Biochemist: How can a small protein grip a surface that mixes acidic and basic side chains with greasy patches and exposed backbone? That is the problem posed by this TFIIB-type domain-containing protein from Bacillales.

The target sequence is: MEVRLYDSKLSMNNKCEEMELVKVLAAIEMYRDLDFGGFIIVDGKSYRHCMYNREKEILGVEPVELNEEGEEIDYSSDFTCPYCGAVNHDAWELSDEGETQCGSCSSEIEYERVITIEYNIKPKKCAPVTEC

The starting minibinder is: SKLKQKDMTINFMQNVYVAVMRSQKKDDPGRKEELKKQIEEMMKDNSILDKFEYGKPAFKILRDFIDGKITSENTLLLELKKLLKETQDAPDN

The predicted pose of the binder on its target:
């Protein structure tokens, strides 16, 4: 199996064998266990799974900043996947709390919506002031 | 052949999936409408797939996103991923 850097034009034109070679792997059965949008680590570098061509035995990937252990993220203004850093721009549609999956990597995410109370305060009229 | 149709559909869905993922990395105004236009062009360029057993479900999901029946890009990605898996696991004829 060849691991190559994904190029959308080459992939769409059925020329994935022209994509830049990363590594040749012998583990053919691995492609059946790889999740779409999941991760592969090649020579210590993390890659996102983009496409697999079964006939040519080519796995197309792109580099990704992966935090395998994830991180607790508190009071974030963005709904960011703690594993892959993808942002859910439609998180406002989610329930106030629960579990969801990252669309990009399928990692399971537990969340709760935090509501803070803030005040817009404007002056109106000062009380009488007496100078002495 | 059905195997050819299956492979063409898988390749199409994989490319659309990546297009959505890459769009999510952007934050400019009109990003979502640009993504919808890109998907429409990809569907137009691959319109024969809508006549195939495996292509019809893919085109339905994408039309639902374009038409606003699927509003969340995260939901779109998960539905595409599910359909990709099901299509790959379908028996070769």

Structural biologist: It has to match the charges and replace the hydrogen bonds that polar groups lose when water is displaced. Every structure and effect on binding here is computed, not measured.

Biochemist: What does Q14R+M21Y do in the binder's first helix?

Structural biologist: That design is predicted to bind far worse. Originally, Gln14 rests against target Phe36 and Met51 and hydrogen-bonds to the target's Tyr52 backbone, while Met21 lies against target Arg48 and Ser104. The changed binder cannot be placed reliably, so neither change can be singled out.

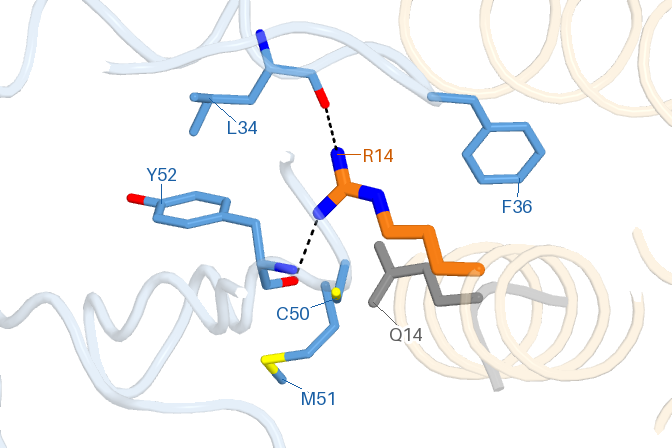
Q14R near target Phe36, Met51 and Tyr52, with the old side chain gray, the new one orange and target residues blue. The close-ups each come from a single predicted structure, whose polar contacts are dashed; some don't hold up in repeat predictions, and the text doesn't count them.

Biochemist: And Y17R+K25E, in the same helix?

Structural biologist: This ranks higher and becomes the best design so far. Tyr17 hydrogen-bonds to the target backbone at Gly103 and Ser104; Arg17 keeps the latter bond. Glu25 replaces lysine's like-charge encounter with target Arg48 by a salt bridge. That plausibly helps, though the changes come together.

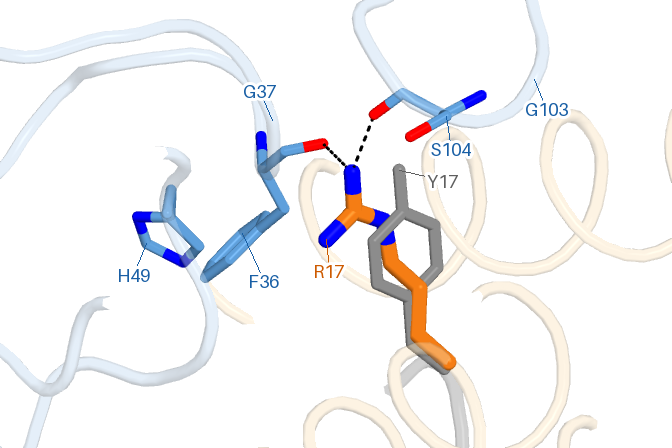
Y17R near target His49, Gly103 and Ser104.

Biochemist: Building on that, what about A19L?

Structural biologist: It is predicted to be neutral and is not kept. Neither alanine nor leucine at this first-helix position makes lasting contact with the target.

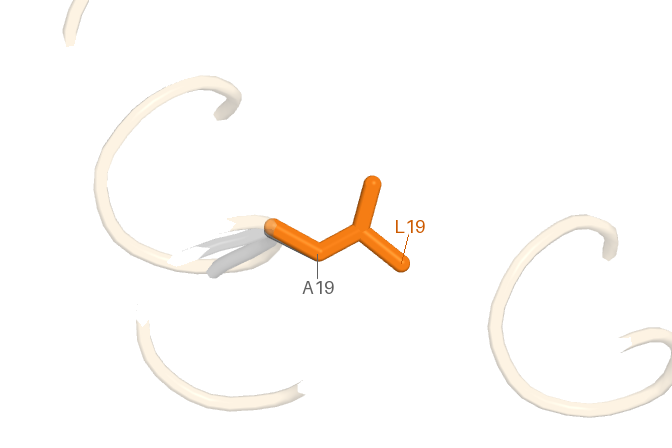
A19L, with no target residue close enough to draw.

Biochemist: How does R22H fare?

Structural biologist: The design is expected to be a stronger binder, so the change stays. On the first helix, Arg22 leans on target Tyr6 and forms a salt bridge with target Glu62. His22 instead hydrogen-bonds to that glutamate and sits against it. A compact ring may fit there better than a long, flexible cation.

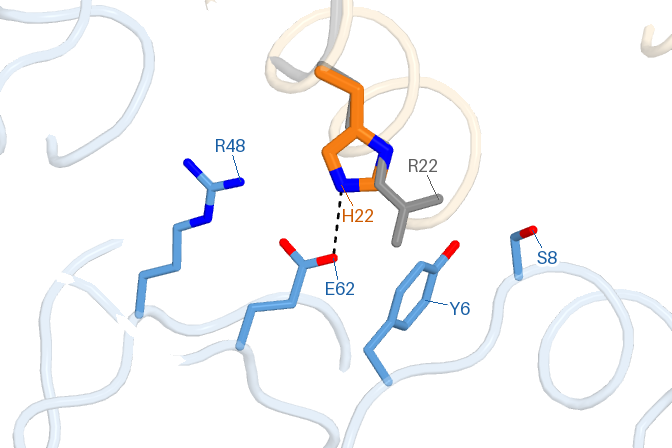
R22H near target Tyr6 and Glu62.

Biochemist: What about N11L?

Structural biologist: It ranks about level with the best design so far, and Asn11 stays. Leucine gives up the first helix's hydrogen bond to the target's Ser11 backbone and only grazes target Met51 and Asn53, suggesting that bond contributes little.

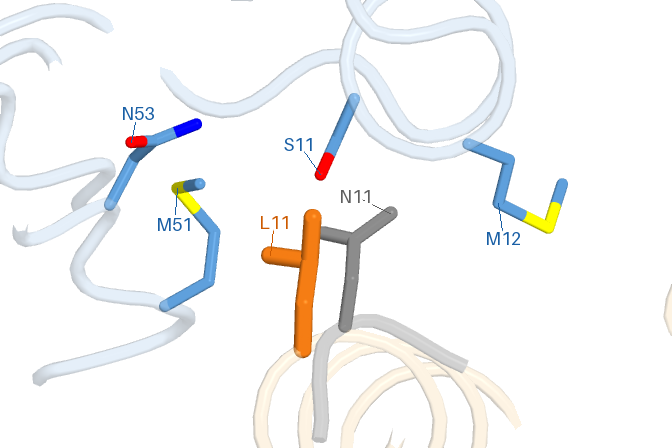
N11L near target Ser11, Met51 and Asn53.

Biochemist: And K81T, in the fourth helix?

Structural biologist: Predicted binding is essentially unchanged, so it is dropped. Lys81 touches target Asp35 and hydrogen-bonds to target Ser106, whereas threonine scarcely reaches the surface. Binder Lys85 gains contact with target Phe36, perhaps compensating.

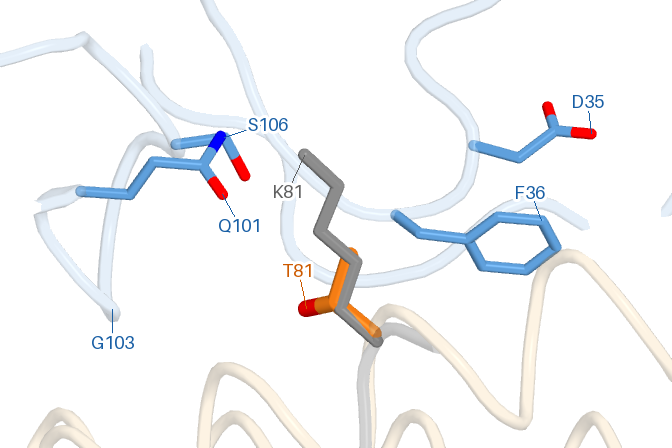
K81T near target Asp35, Phe36 and Ser106.

Biochemist: What comes of Q5E+N46F?

Structural biologist: The pair is predicted to be neutral and is left out. Position 5, in the first helix, has no stable target contact either way. In the second helix, Phe46 reaches target Met12, which asparagine does not, but this added greasy contact brings no evident benefit.

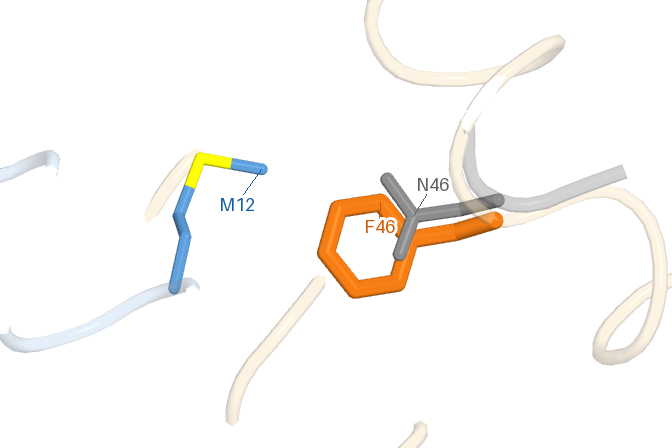
N46F near target Met12.

Biochemist: What does N74T do?

Structural biologist: It is predicted to be beneficial and joins the best design so far. In the fourth helix, Asn74 touches target Asn88 and hydrogen-bonds to the target backbone at Gln101 and Gly103. Thr74 instead contacts target Leu94, which may suit its methyl group. Binder Gln24 also rearranges, bonding to target Asn88 and pairing backbone to backbone with target His89, so the gain may be partly indirect.

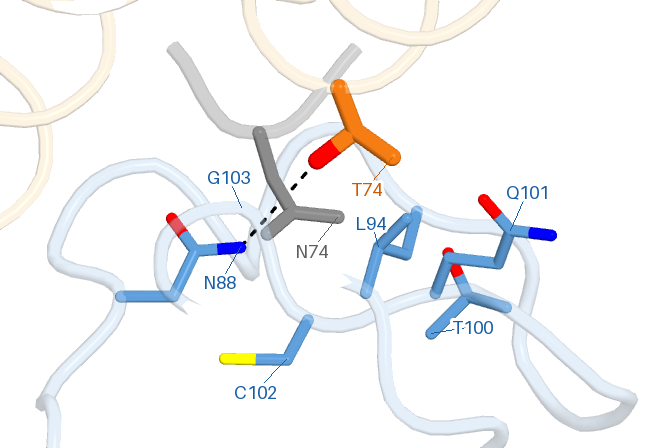
N74T near target Asn88, Leu94, Gln101 and Gly103.

Biochemist: What happens with Q14N?

Structural biologist: The design is far less likely to bind, by the model. Asparagine still touches target Met51 but loses the hydrogen bond to the target's Tyr52 backbone. The same amide, on a chain one carbon shorter, apparently cannot reach.

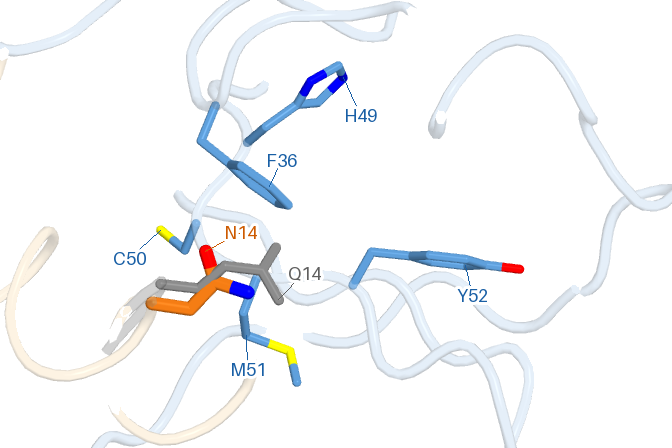
Q14N near target Met51 and Tyr52.

Biochemist: And R17W+E25K?

Structural biologist: That ranks far lower. Arg17, which now hydrogen-bonds to the target's His49 backbone, gives way to a ring lying against target Phe36, Gly37 and Ser104. Lys25 pairs with target Glu62 but puts positive charge back beside target Arg48, losing that salt bridge. Either change could be responsible.

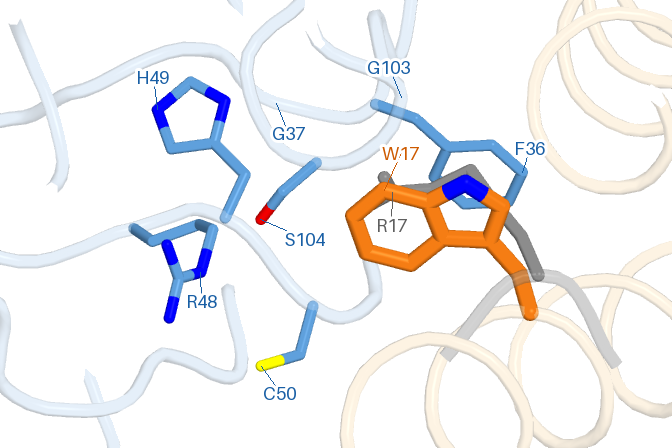
R17W near target Phe36, Gly37, His49 and Ser104.

Biochemist: How about M21E?

Structural biologist: It is predicted to be strongly deleterious. Like methionine, glutamate lies against target Arg48 and Ser104, and it even adds a salt bridge to that arginine. Stripping water from a carboxylate may cost more than the bridge repays.

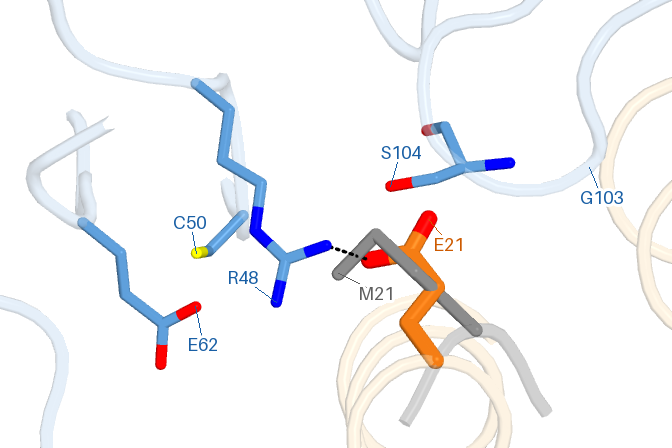
M21E near target Arg48 and Ser104.

Biochemist: What does A19L do in the present background?

Structural biologist: Here it is predicted to bind worse. Position 19 still has no lasting target contact, so nothing local explains it. Binder Arg17 and Gln24 lose hydrogen bonds, which may reflect an indirect shift.

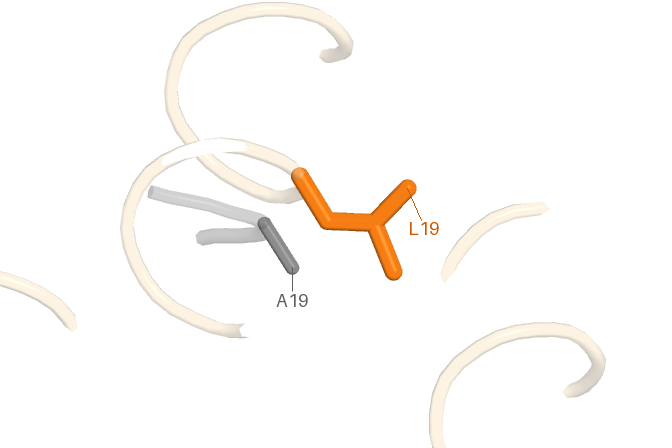
A19L, with no target residue within drawing range.

Biochemist: And Q88W, in the fourth helix?

Structural biologist: A weaker binder is expected. Gln88 hydrogen-bonds to the target's Arg32 backbone, while tryptophan settles against target Phe36, Tyr52 and Arg54. The extra surface seemingly fails to offset polar contacts lost here and at binder Arg17.

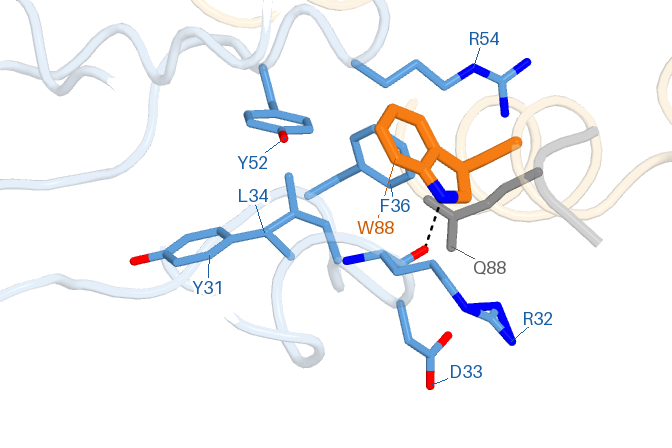
Q88W near target Arg32, Phe36, Tyr52 and Arg54.

Biochemist: What about K26T?

Structural biologist: It ranks about the same and is not adopted. From the loop after the first helix, either side chain merely brushes target His89.

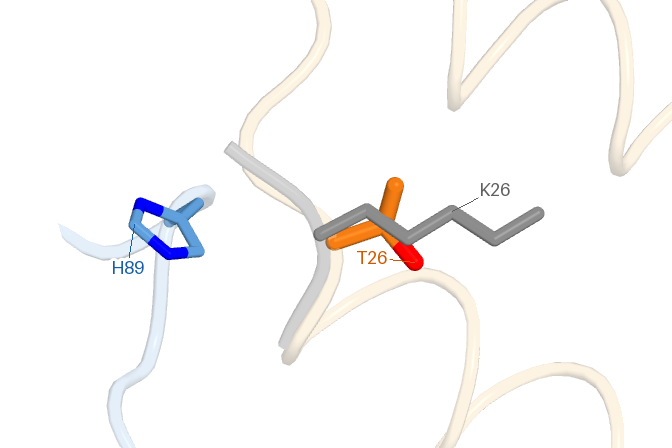
K26T near target His89.

Biochemist: How does R17Y+Q24L fare?

Structural biologist: This design is predicted to bind much worse. Tyr17 touches target Phe36 and bonds to the target backbone at Gly103 instead of His49. Leu24 contacts target Asn88 and Asp90, but Gln24's hydrogen bonds to target Asn88 and His89 disappear. The effects cannot be separated.

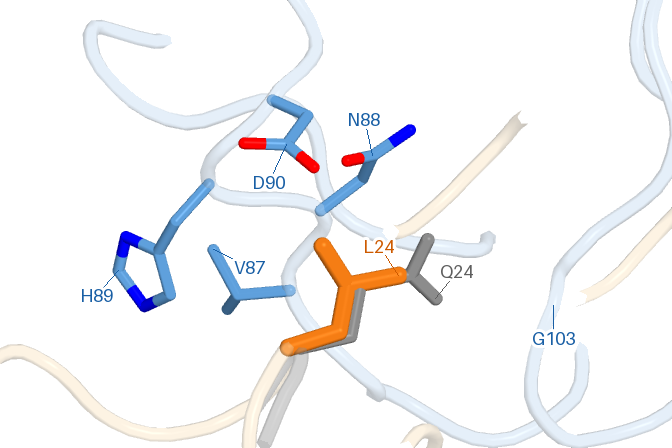
Q24L near target Asn88, His89 and Asp90.

Biochemist: And R17L alone?

Structural biologist: It ranks lower. Leucine meets target Phe36, but its side chain cannot hydrogen-bond to the target's His49 backbone. This suggests that arginine's long, polar reach is worth more here than hydrophobic contact.

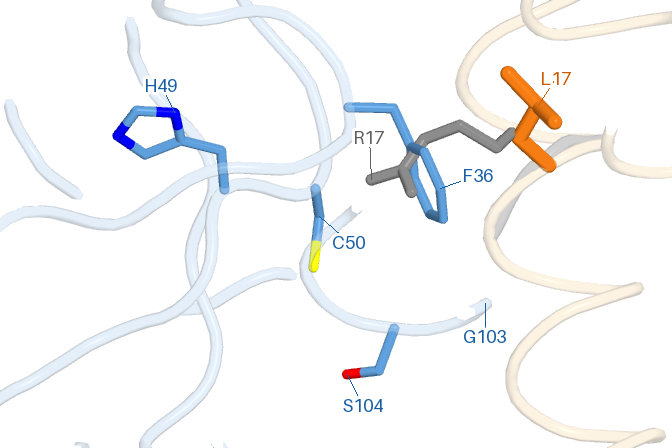
R17L near target Phe36 and His49.

Biochemist: What of R31P+M42L, in the second helix?

Structural biologist: Together they are predicted to be deleterious. Arg31 bonds to the target's His89 backbone and forms a salt bridge with target Asp90; proline loses these and may disturb the helix. Leu42 preserves methionine's contact with target Met12, so proline is the likelier cause, though it is not isolated.

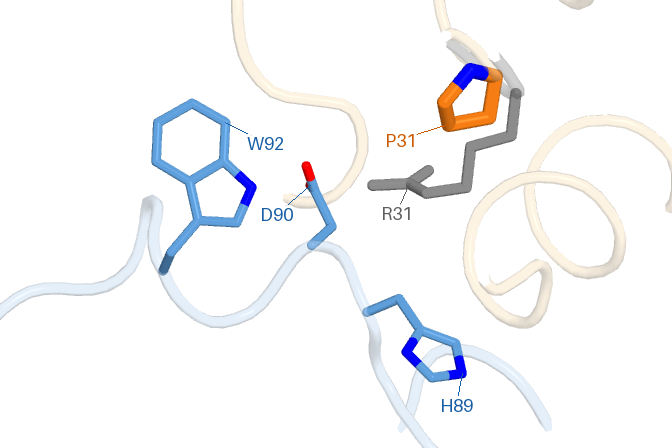
R31P near target His89 and Asp90.

Biochemist: What does E25D do?

Structural biologist: By the model, the design is less likely to bind. Aspartate keeps the salt bridge to target Arg48 but loses contact with target Ala86, and binder Gln24 loses its backbone pairing with target His89. Length seems to matter alongside charge.

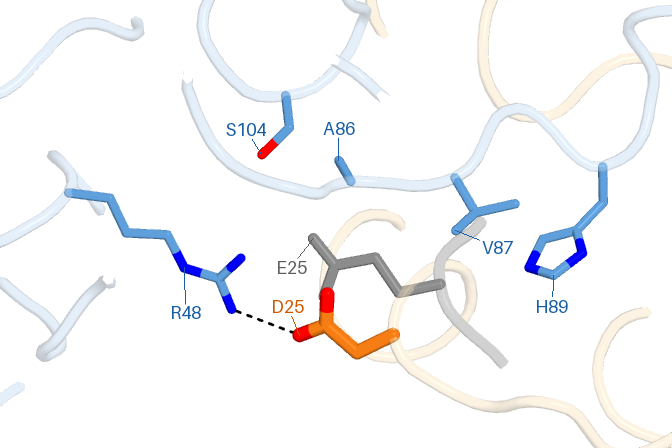
E25D near target Arg48, Ala86 and His89.

Biochemist: Which design is best overall?

Structural biologist: The one carrying Y17R+R22H+K25E+N74T, which is predicted to bind far better than the start, with a confidently modelled interface.

Its sequence is: SKLKQKDMTINFMQNVRVAVMHSQEKDDPGRKEELKKQIEEMMKDNSILDKFEYGKPAFKILRDFIDGKITSETTLLLELKKLLKETQDAPDN

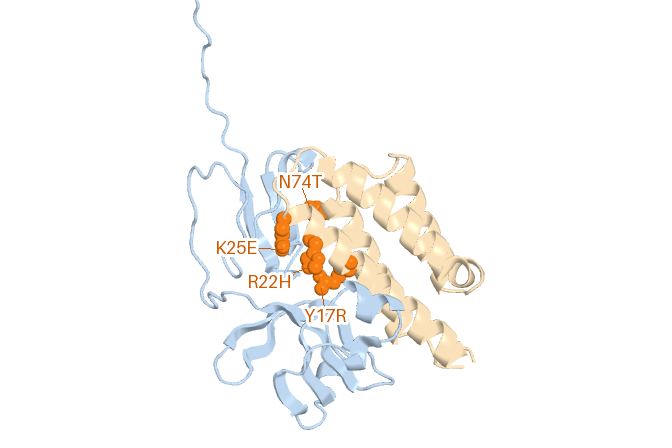
The final complex, with the target pale blue, the binder pale orange and side chains that differ from the start as orange spheres.

Biochemist: So what does this target want from a binder?

Structural biologist: The predictions favor a first helix whose polar side chains reach the target's backbone: Gln14 to target Tyr52 and Arg17 to target His49. Beside target Arg48, they favor uncharged Met21 for packing and Glu25 for charge and reach, with compact His22 against target Glu62. In the fourth helix, they prefer small Thr74 against target Leu94 and polar Gln88 at the target's Arg32 backbone. Binder Gln24 and Arg31 hold the target's loop from Asn88 to Asp90, though their importance is inferred only from paired changes.

They argue against shortening binder residues 14 or 25, putting an acid at 21, or trading the hydrogen bonds at 17 and 88 for greasy contact. Lysine at 25 and proline at 31 are probably best avoided too.